# Minibinder variants against a bleomycin resistance protein

The target is a bleomycin resistance protein from Bacteroidota.

Target sequence: MLTAVNPKLPMRKAAITKRYYIEQLGFSLLSDYGKYLIFGKDEVEIHFFEFKDLDPHENYGQVYLRTDDIDGLYQSFLSSGVAIHPSAPLQTKPWGQREFSLLDPDYNLLTFGQAVV

Starting binder sequence: MELLKEFNKLLKKFYTDEGFTFEQFDKMFDKLVKAYPEEAAELLPELQSKYELVQRRAFIKERDNQ

Backbone model:
Amino acid sequence: MLTAVNPKLPMRKAAITKRYYIEQLGFSLLSDYGKYLIFGKDEVEIHFFEFKDLDPHENYGQVYLRTDDIDGLYQSFLSSGVAIHPSAPLQTKPWGQREFSLLDPDYNLLTFGQAVV
Amino acid sequence: MELLKEFNKLLKKFYTDEGFTFEQFDKMFDKLVKAYPEEAAELLPELQSKYELVQRRAFIKERDNQ
Repeated sequence: MLTAVNPKLPMRKAAITKRYYIEQLGFSLLSDYGKYLIFGKDEVEIHFFEFKDLDPHENYGQVYLRTDDIDGLYQSFLSSGVAIHPSAPLQTKPWGQREFSLLDPDYNLLTFGQAVV
Repeated sequence: MELLKEFNKLLKKFYTDEGFTFEQFDKMFDKLVKAYPEEAAELLPELQSKYELVQRRAFIKERDNQ
């Protein structure tokens, strides 16, 4: 029985990643090994490894984060001052998800979604 | 498939026309899906994957211009 999967994403500078995920996205820093970070929020866990020479334009790191309250999550991000692209607000997509996306400091794409019933 | 041909034209326009915005892309994408609903249902995984790459590209362009 598999019990979990955790994304491992690149970061160029740990201090910048910590500020974004903690202060803007409301993640908790579970472990800080300097060149490796573990963040948690609710029941999800995301890991970061240092890659100083990353070209962010070549970074296709992506995660799809499922939530049981996409509208509440979206509003909490807006209240925290998270920048949402004005042409890509929270909306329902043809693939049956109500979703929005964010680009983190290292150009990882985070998509947050809830299935439409 | 007519939907796939039109979608590929839309992708090419987005990647080659610097004045073509994500808002314009998204409006045309919505129209295409609505015009070809049965083909769209068959192609949803491919449409989603490429839409997400377009969205990523649009976010990068905005960040690079700041």

All structures here are predicted, and every binding outcome is computed from them rather than measured.

## Helices 2 and 3 against target H85, P94 and W95

The first variant is F29D+E62V. Binder F29, on helix 2, rests against target P94 and W95, while E62, on helix 3, hydrogen-bonds to target H85. Predicted affinity is much lower, so the starting design remains the baseline, the best design so far. No reliable bound arrangement emerges. A carboxylate probably suits the nonpolar P94/W95 surface poorly, although either replacement could be responsible.

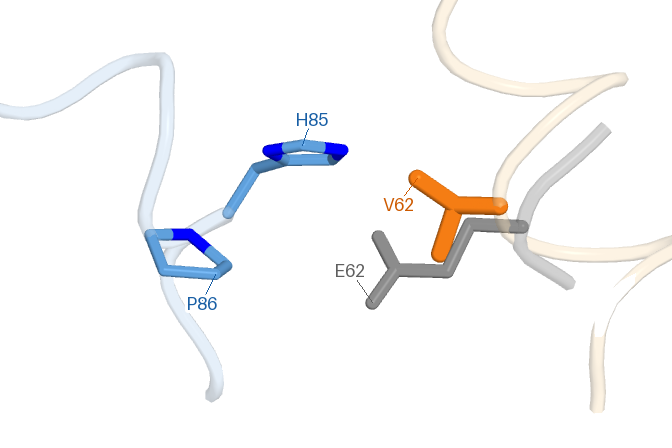
E62V, overlaid on the earlier design's pose, is shown with the old side chain gray, the new one orange and target H85 and P86 blue. The close-ups each come from a single predicted structure, whose polar contacts are dashed; only those that persist from model to model count as bonds in the text.

Q48W+F59Q alters binder Q48, which touches target W95, and F59, which lies against target H85, A88, S101, L103 and L109. The pair is expected to hurt greatly and is dropped. The binder cannot be placed confidently. Polar glutamine may fit the largely nonpolar site badly, or tryptophan may crowd target W95.

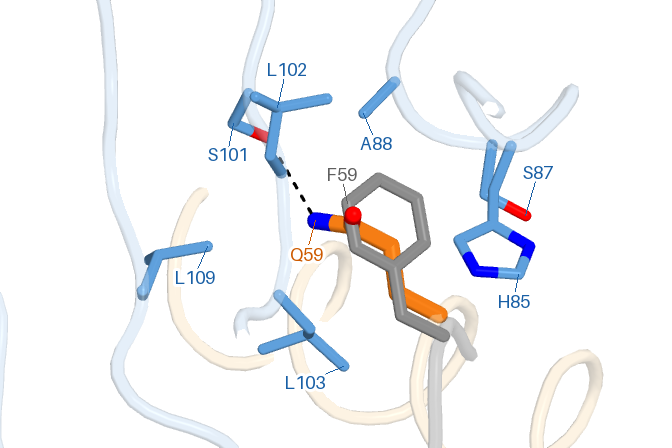
F59Q is shown among target H85, A88, S101, L103 and L109.

D30L replaces a helix 2 aspartate that has no consistent target contact. Predicted affinity is essentially unchanged, and the baseline stands. The leucine reaches target P94, but this extra nonpolar contact apparently adds little.

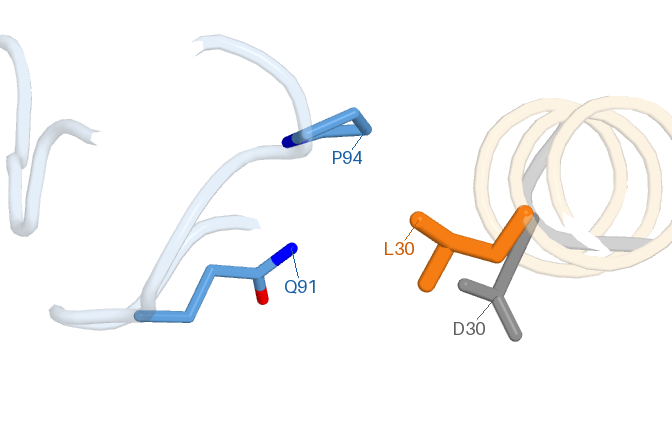
D30L is shown with target Q91 and P94.

Y51A+A58T changes binder Y51, which lies along target K93 and W95, and A58, which grazes target H85. Predicted affinity falls sharply, and neither replacement is kept. The modelled complex is too uncertain to assign contacts. Removing the aromatic ring is a plausible cause, though the threonine may contribute.

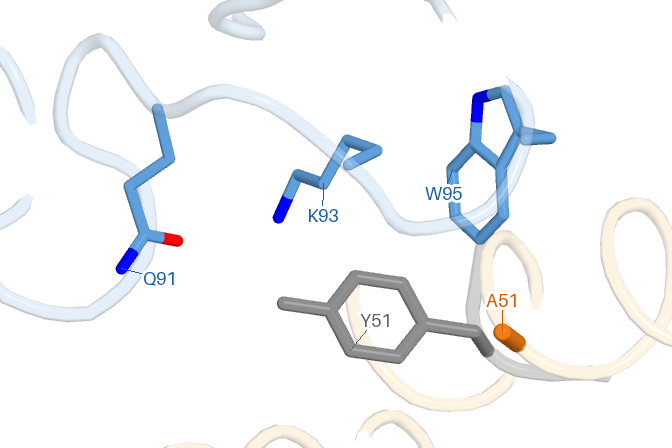
Y51A is shown with target Q91, K93 and W95.

## Helix 3 along the target's strands, and helix 2 beside target S87

In L53H+Q55Y, the original binder leucine touches target Y60 and the glutamine hydrogen-bonds to target S101. The variant has much lower predicted affinity and is set aside. Binder H53 finds no steady partner, while Y55 contacts target A88 and S101 and bonds to the S101 backbone. Elsewhere, binder R56, F59 and E62 lose interactions with target H57, A88 and H85, respectively, suggesting that the new rings shift helix 3.

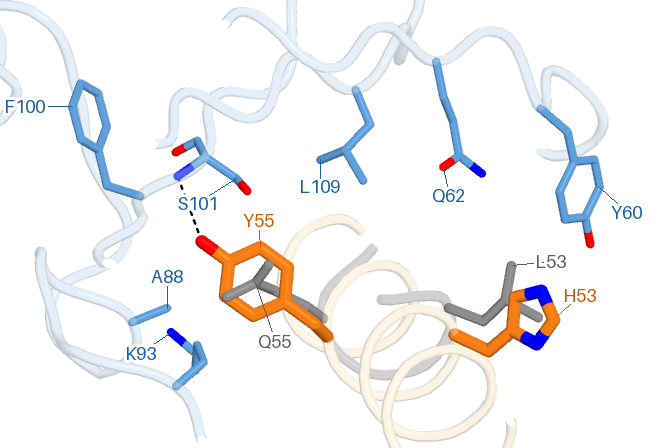
L53H+Q55Y is shown with target Y60, A88 and S101.

F29Y+R63M adds a hydroxyl to the ring facing target P94 and W95. It also replaces binder R63, which bonds to the backbone of target L103 and D104 and leans on L103 and Y107. These replacements are expected to hurt severely, and the baseline holds. With no dependable pose, the contacts cannot explain why.

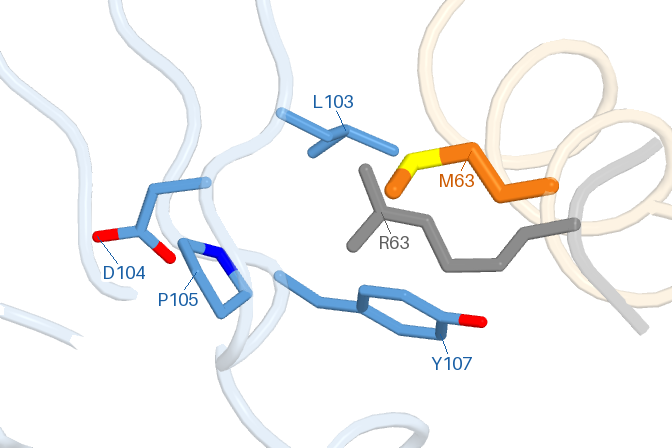
R63M is shown with target L103, D104, P105 and Y107.

E62D shortens the binder side chain that touches and hydrogen-bonds to target H85. Predicted affinity stays about level, so the glutamate remains. Aspartate keeps the contact without the hydrogen bond, which implies that this bond contributes little.

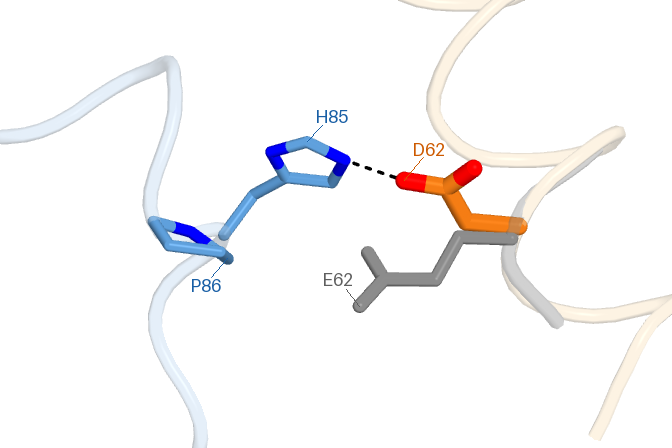
E62D is shown beside target H85 and P86.

E23V replaces a helix 2 glutamate that only brushes target S87. Predicted affinity is lower, and valine is not adopted. It makes no stable target contact, while binder Q55 switches its hydrogen bond from target S101 to the S87 backbone and binder R63 stops packing against target L103. The effect may be indirect; these shifts do not clearly explain it.

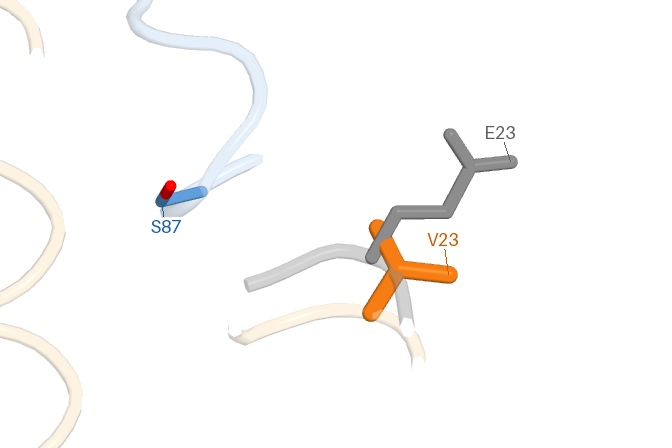
E23V is shown near target S87.

R63I exchanges the arginine that bonds to the target L103 and D104 backbone for a branched hydrophobic residue. The result is a much lower predicted affinity, and arginine stays. Isoleucine touches target H85, L103 and Y107. Binder F59 loses target S101 and L109, and binder Q55 and E62 form bonds to target S87. Beyond removing hydrogen bonds, isoleucine places bulk close to the helix, which may disturb how it sits.

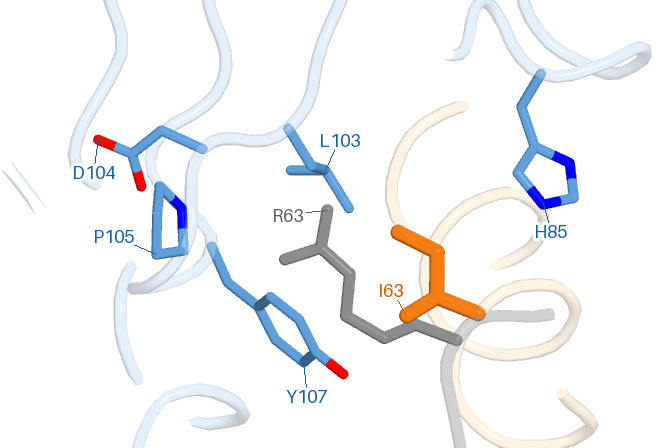
R63I is shown with target H85, L103, D104 and Y107.

Y51M puts a flexible chain in place of the ring lying against target K93 and W95. This is expected to hurt substantially and is not retained. Methionine reaches only W95, while binder Q55 loses its bond to target S101 and binder R56 gains one to the target P56 backbone. A broad, flat ring probably covers the lysine and tryptophan together better than a narrow chain can.

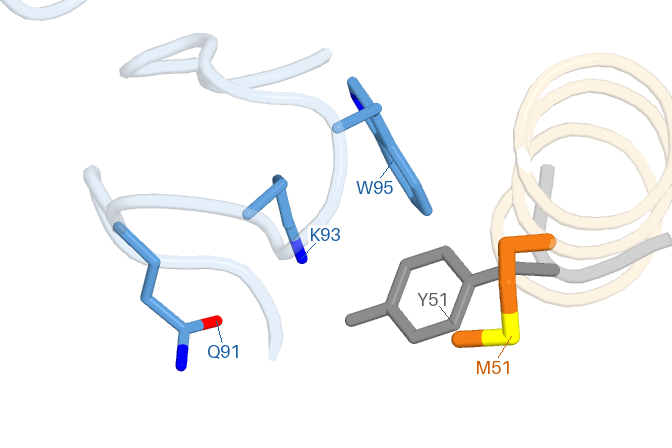
Y51M is shown with target Q91, K93 and W95.

L53V shortens the leucine that meets target Y60. Predicted affinity drops, leaving the baseline in place. Valine has no lasting target contact, binder Q55 and E62 redirect their hydrogen bonds to target S87, and binder R56 loses its bond to the target H57 backbone. Shorter reach and valine's weaker preference for helices may both play a part.

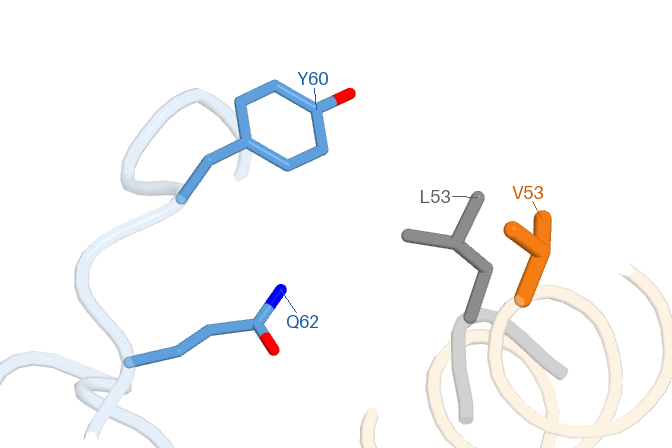
L53V is shown with target Y60 and Q62.

E23T+R56T changes binder E23, at the fringe of target S87, and R56, which bonds to the backbone of target H57 and N59 and rests on Y60. Predicted affinity is far lower, and the pair is discarded. The binder's placement becomes uncertain. Threonine is probably too short to reproduce the arginine's contacts, but its effect cannot be separated from that of E23T.

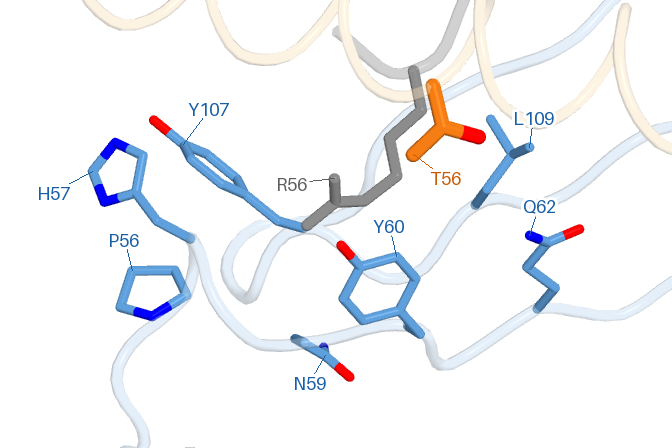
R56T is shown with target H57, N59 and Y60.

F59I puts a smaller hydrophobic residue where the binder's ring meets target H85, A88, S101, L103 and L109. Predicted affinity is higher, and this variant becomes the baseline. Isoleucine retains target H85, A88 and L103. Binder Q55 and E62 now bond to the target S87 backbone, and E62 also touches target P86. The contact of binder L53 with target Y60 disappears, as do the bonds from binder Q55 to target S101 and from binder R56 to target H57. The compact side chain may let helix 3 settle toward the target's H85–A88 loop, outweighing those losses.

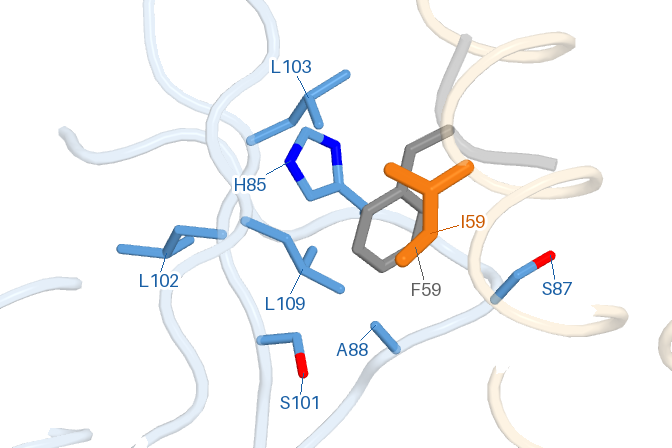
F59I is shown among target H85, S87, A88, S101, L103 and L109.

## The two ends of helix 3

L44M+S49A alters binder L44, which sits against target P94 and W95, and S49, which has no regular target partner. The pair is expected to help, and both replacements join F59I in the baseline. Methionine touches the same target residues, and alanine makes no steady contact. A more adaptable fit by methionine or helix stabilization by alanine could account for the gain, but neither is tested alone.

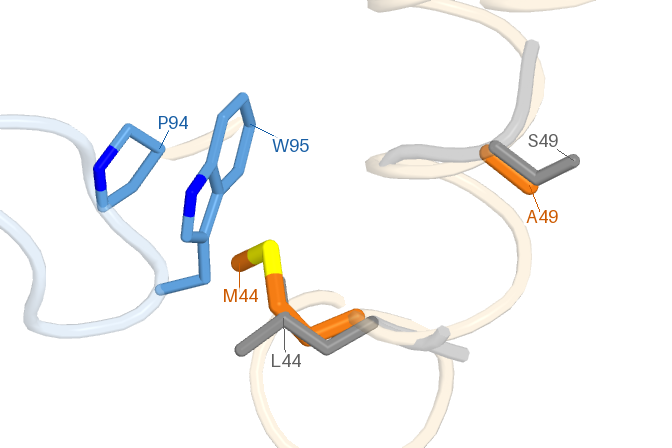
L44M+S49A is shown with target P94 and W95.

E62D+R63I acts on binder E62, which now touches target P86 and hydrogen-bonds to S87, and on R63, still bonded to the target L103 and D104 backbone. Predicted affinity is lower, so neither is carried forward. Aspartate preserves the S87 bonds, and isoleucine contacts target H85, L103 and Y107. Binder R56 regains its bond to target H57 but leaves L109, and binder D64 no longer packs against target H57. Given the earlier single replacements, isoleucine is the likelier cause.

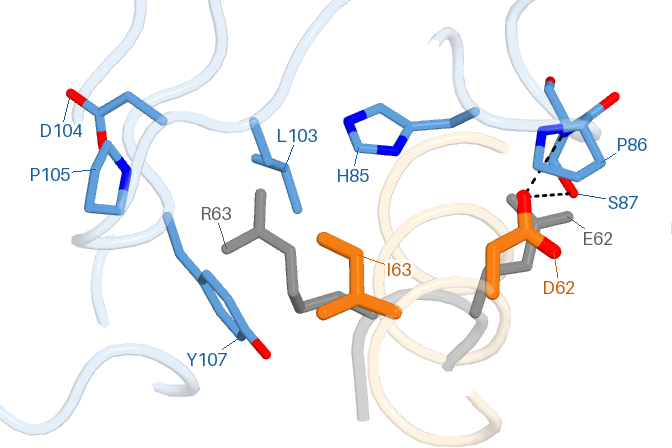
E62D+R63I is shown with target H85, P86, S87, L103 and Y107.

Q48R+E62D replaces the glutamine beside target W95 and the glutamate beside target P86 and S87. There is little change in predicted affinity, and the baseline is retained. Arginine keeps W95 and forms a salt bridge with target E99, while aspartate maintains the S87 bonds. Binder I59 also reaches target S87, and binder R63 bonds to the target P105 backbone. These additions seem to bring no net benefit.

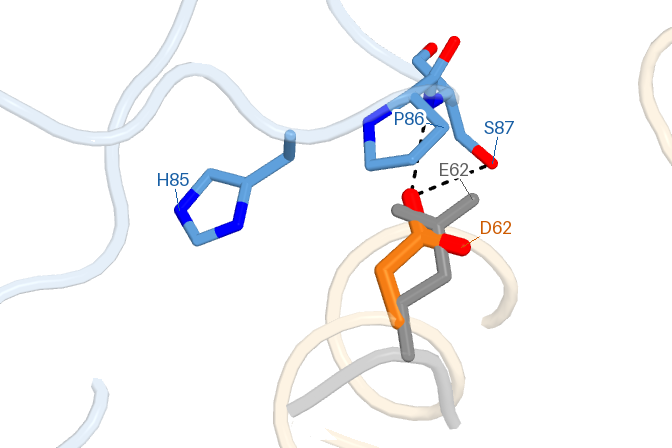
E62D is shown with target H85, P86 and S87.

Q48R alone changes only the glutamine that touches target W95. It is expected neither to help nor to hurt appreciably and is not kept. The W95 contact and the salt bridge to target E99 both recur. The cost of stripping water from the charges and ordering a long side chain may offset their attraction.

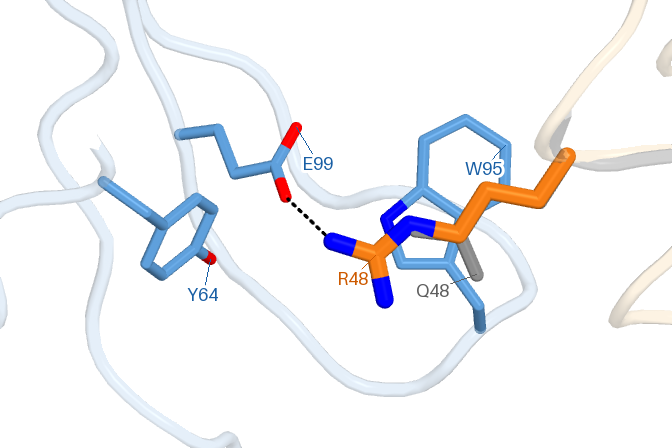
Q48R is shown with target Y64, W95 and E99.

E2Q+R63A changes binder E2, a helix 1 residue without steady target contact, and truncates R63, which engages target L103, D104 and Y107. Predicted affinity is about the same, and the baseline stays. Glutamine gains no partner, and alanine touches only target Y107. Unless E2Q compensates, the arginine's hydrogen bonds appear dispensable in this baseline, suggesting that isoleucine's penalty arises from its shape.

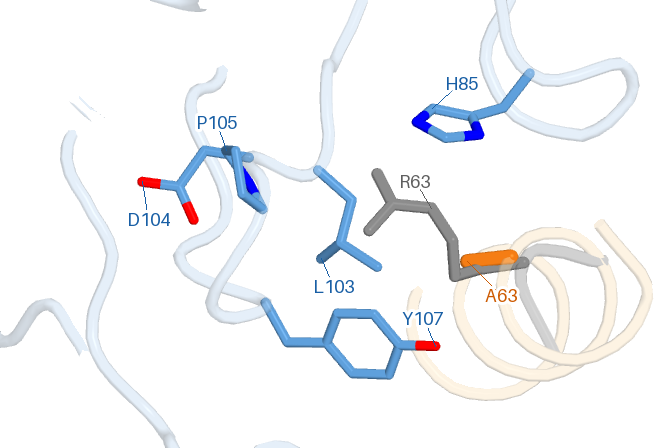
R63A is shown with target L103, D104 and Y107.

## The whole interface

The best design carries L44M+S49A+F59I. Its interface is confidently modelled, and its predicted affinity is much higher than that of the starting design.

Final binder sequence: MELLKEFNKLLKKFYTDEGFTFEQFDKMFDKLVKAYPEEAAELMPELQAKYELVQRRAIIKERDNQ

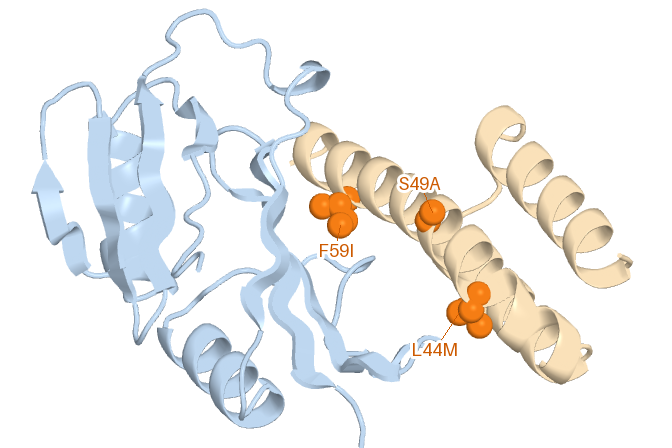
The final complex is shown with the target pale blue, the binder pale orange and the side chains of L44M+S49A+F59I as orange spheres.

The predictions favor nonpolar coverage of target P94 and W95 by binder F29, V33 and M44, with aromatic Y51 spanning target K93 and W95. Methionine at binder position 44 is supported only together with alanine at 49. Against target H85, A88 and L103, they prefer compact, hydrophobic isoleucine to phenylalanine at binder position 59.

Polar binder residues surround these contacts. Q55 and an acidic residue at 62 bond to target S87, and R56 reaches the target N59 backbone. Binder D26 bonds to target Q91 and binder D64 to target H57 and Y107, although neither position is varied. Binder position 63 accepts arginine and apparently alanine.

The predictions disfavor isoleucine at binder position 63, valine at 23 or 53, and loss of the ring at 51. Evidence against aspartate or tyrosine at 29, tyrosine at 55, threonine at 56 and glutamine at 59 comes only from paired replacements. Extra contacts from leucine at 30 or arginine at 48 leave predicted affinity about unchanged, so the fit of the existing interface appears to matter more than its extension.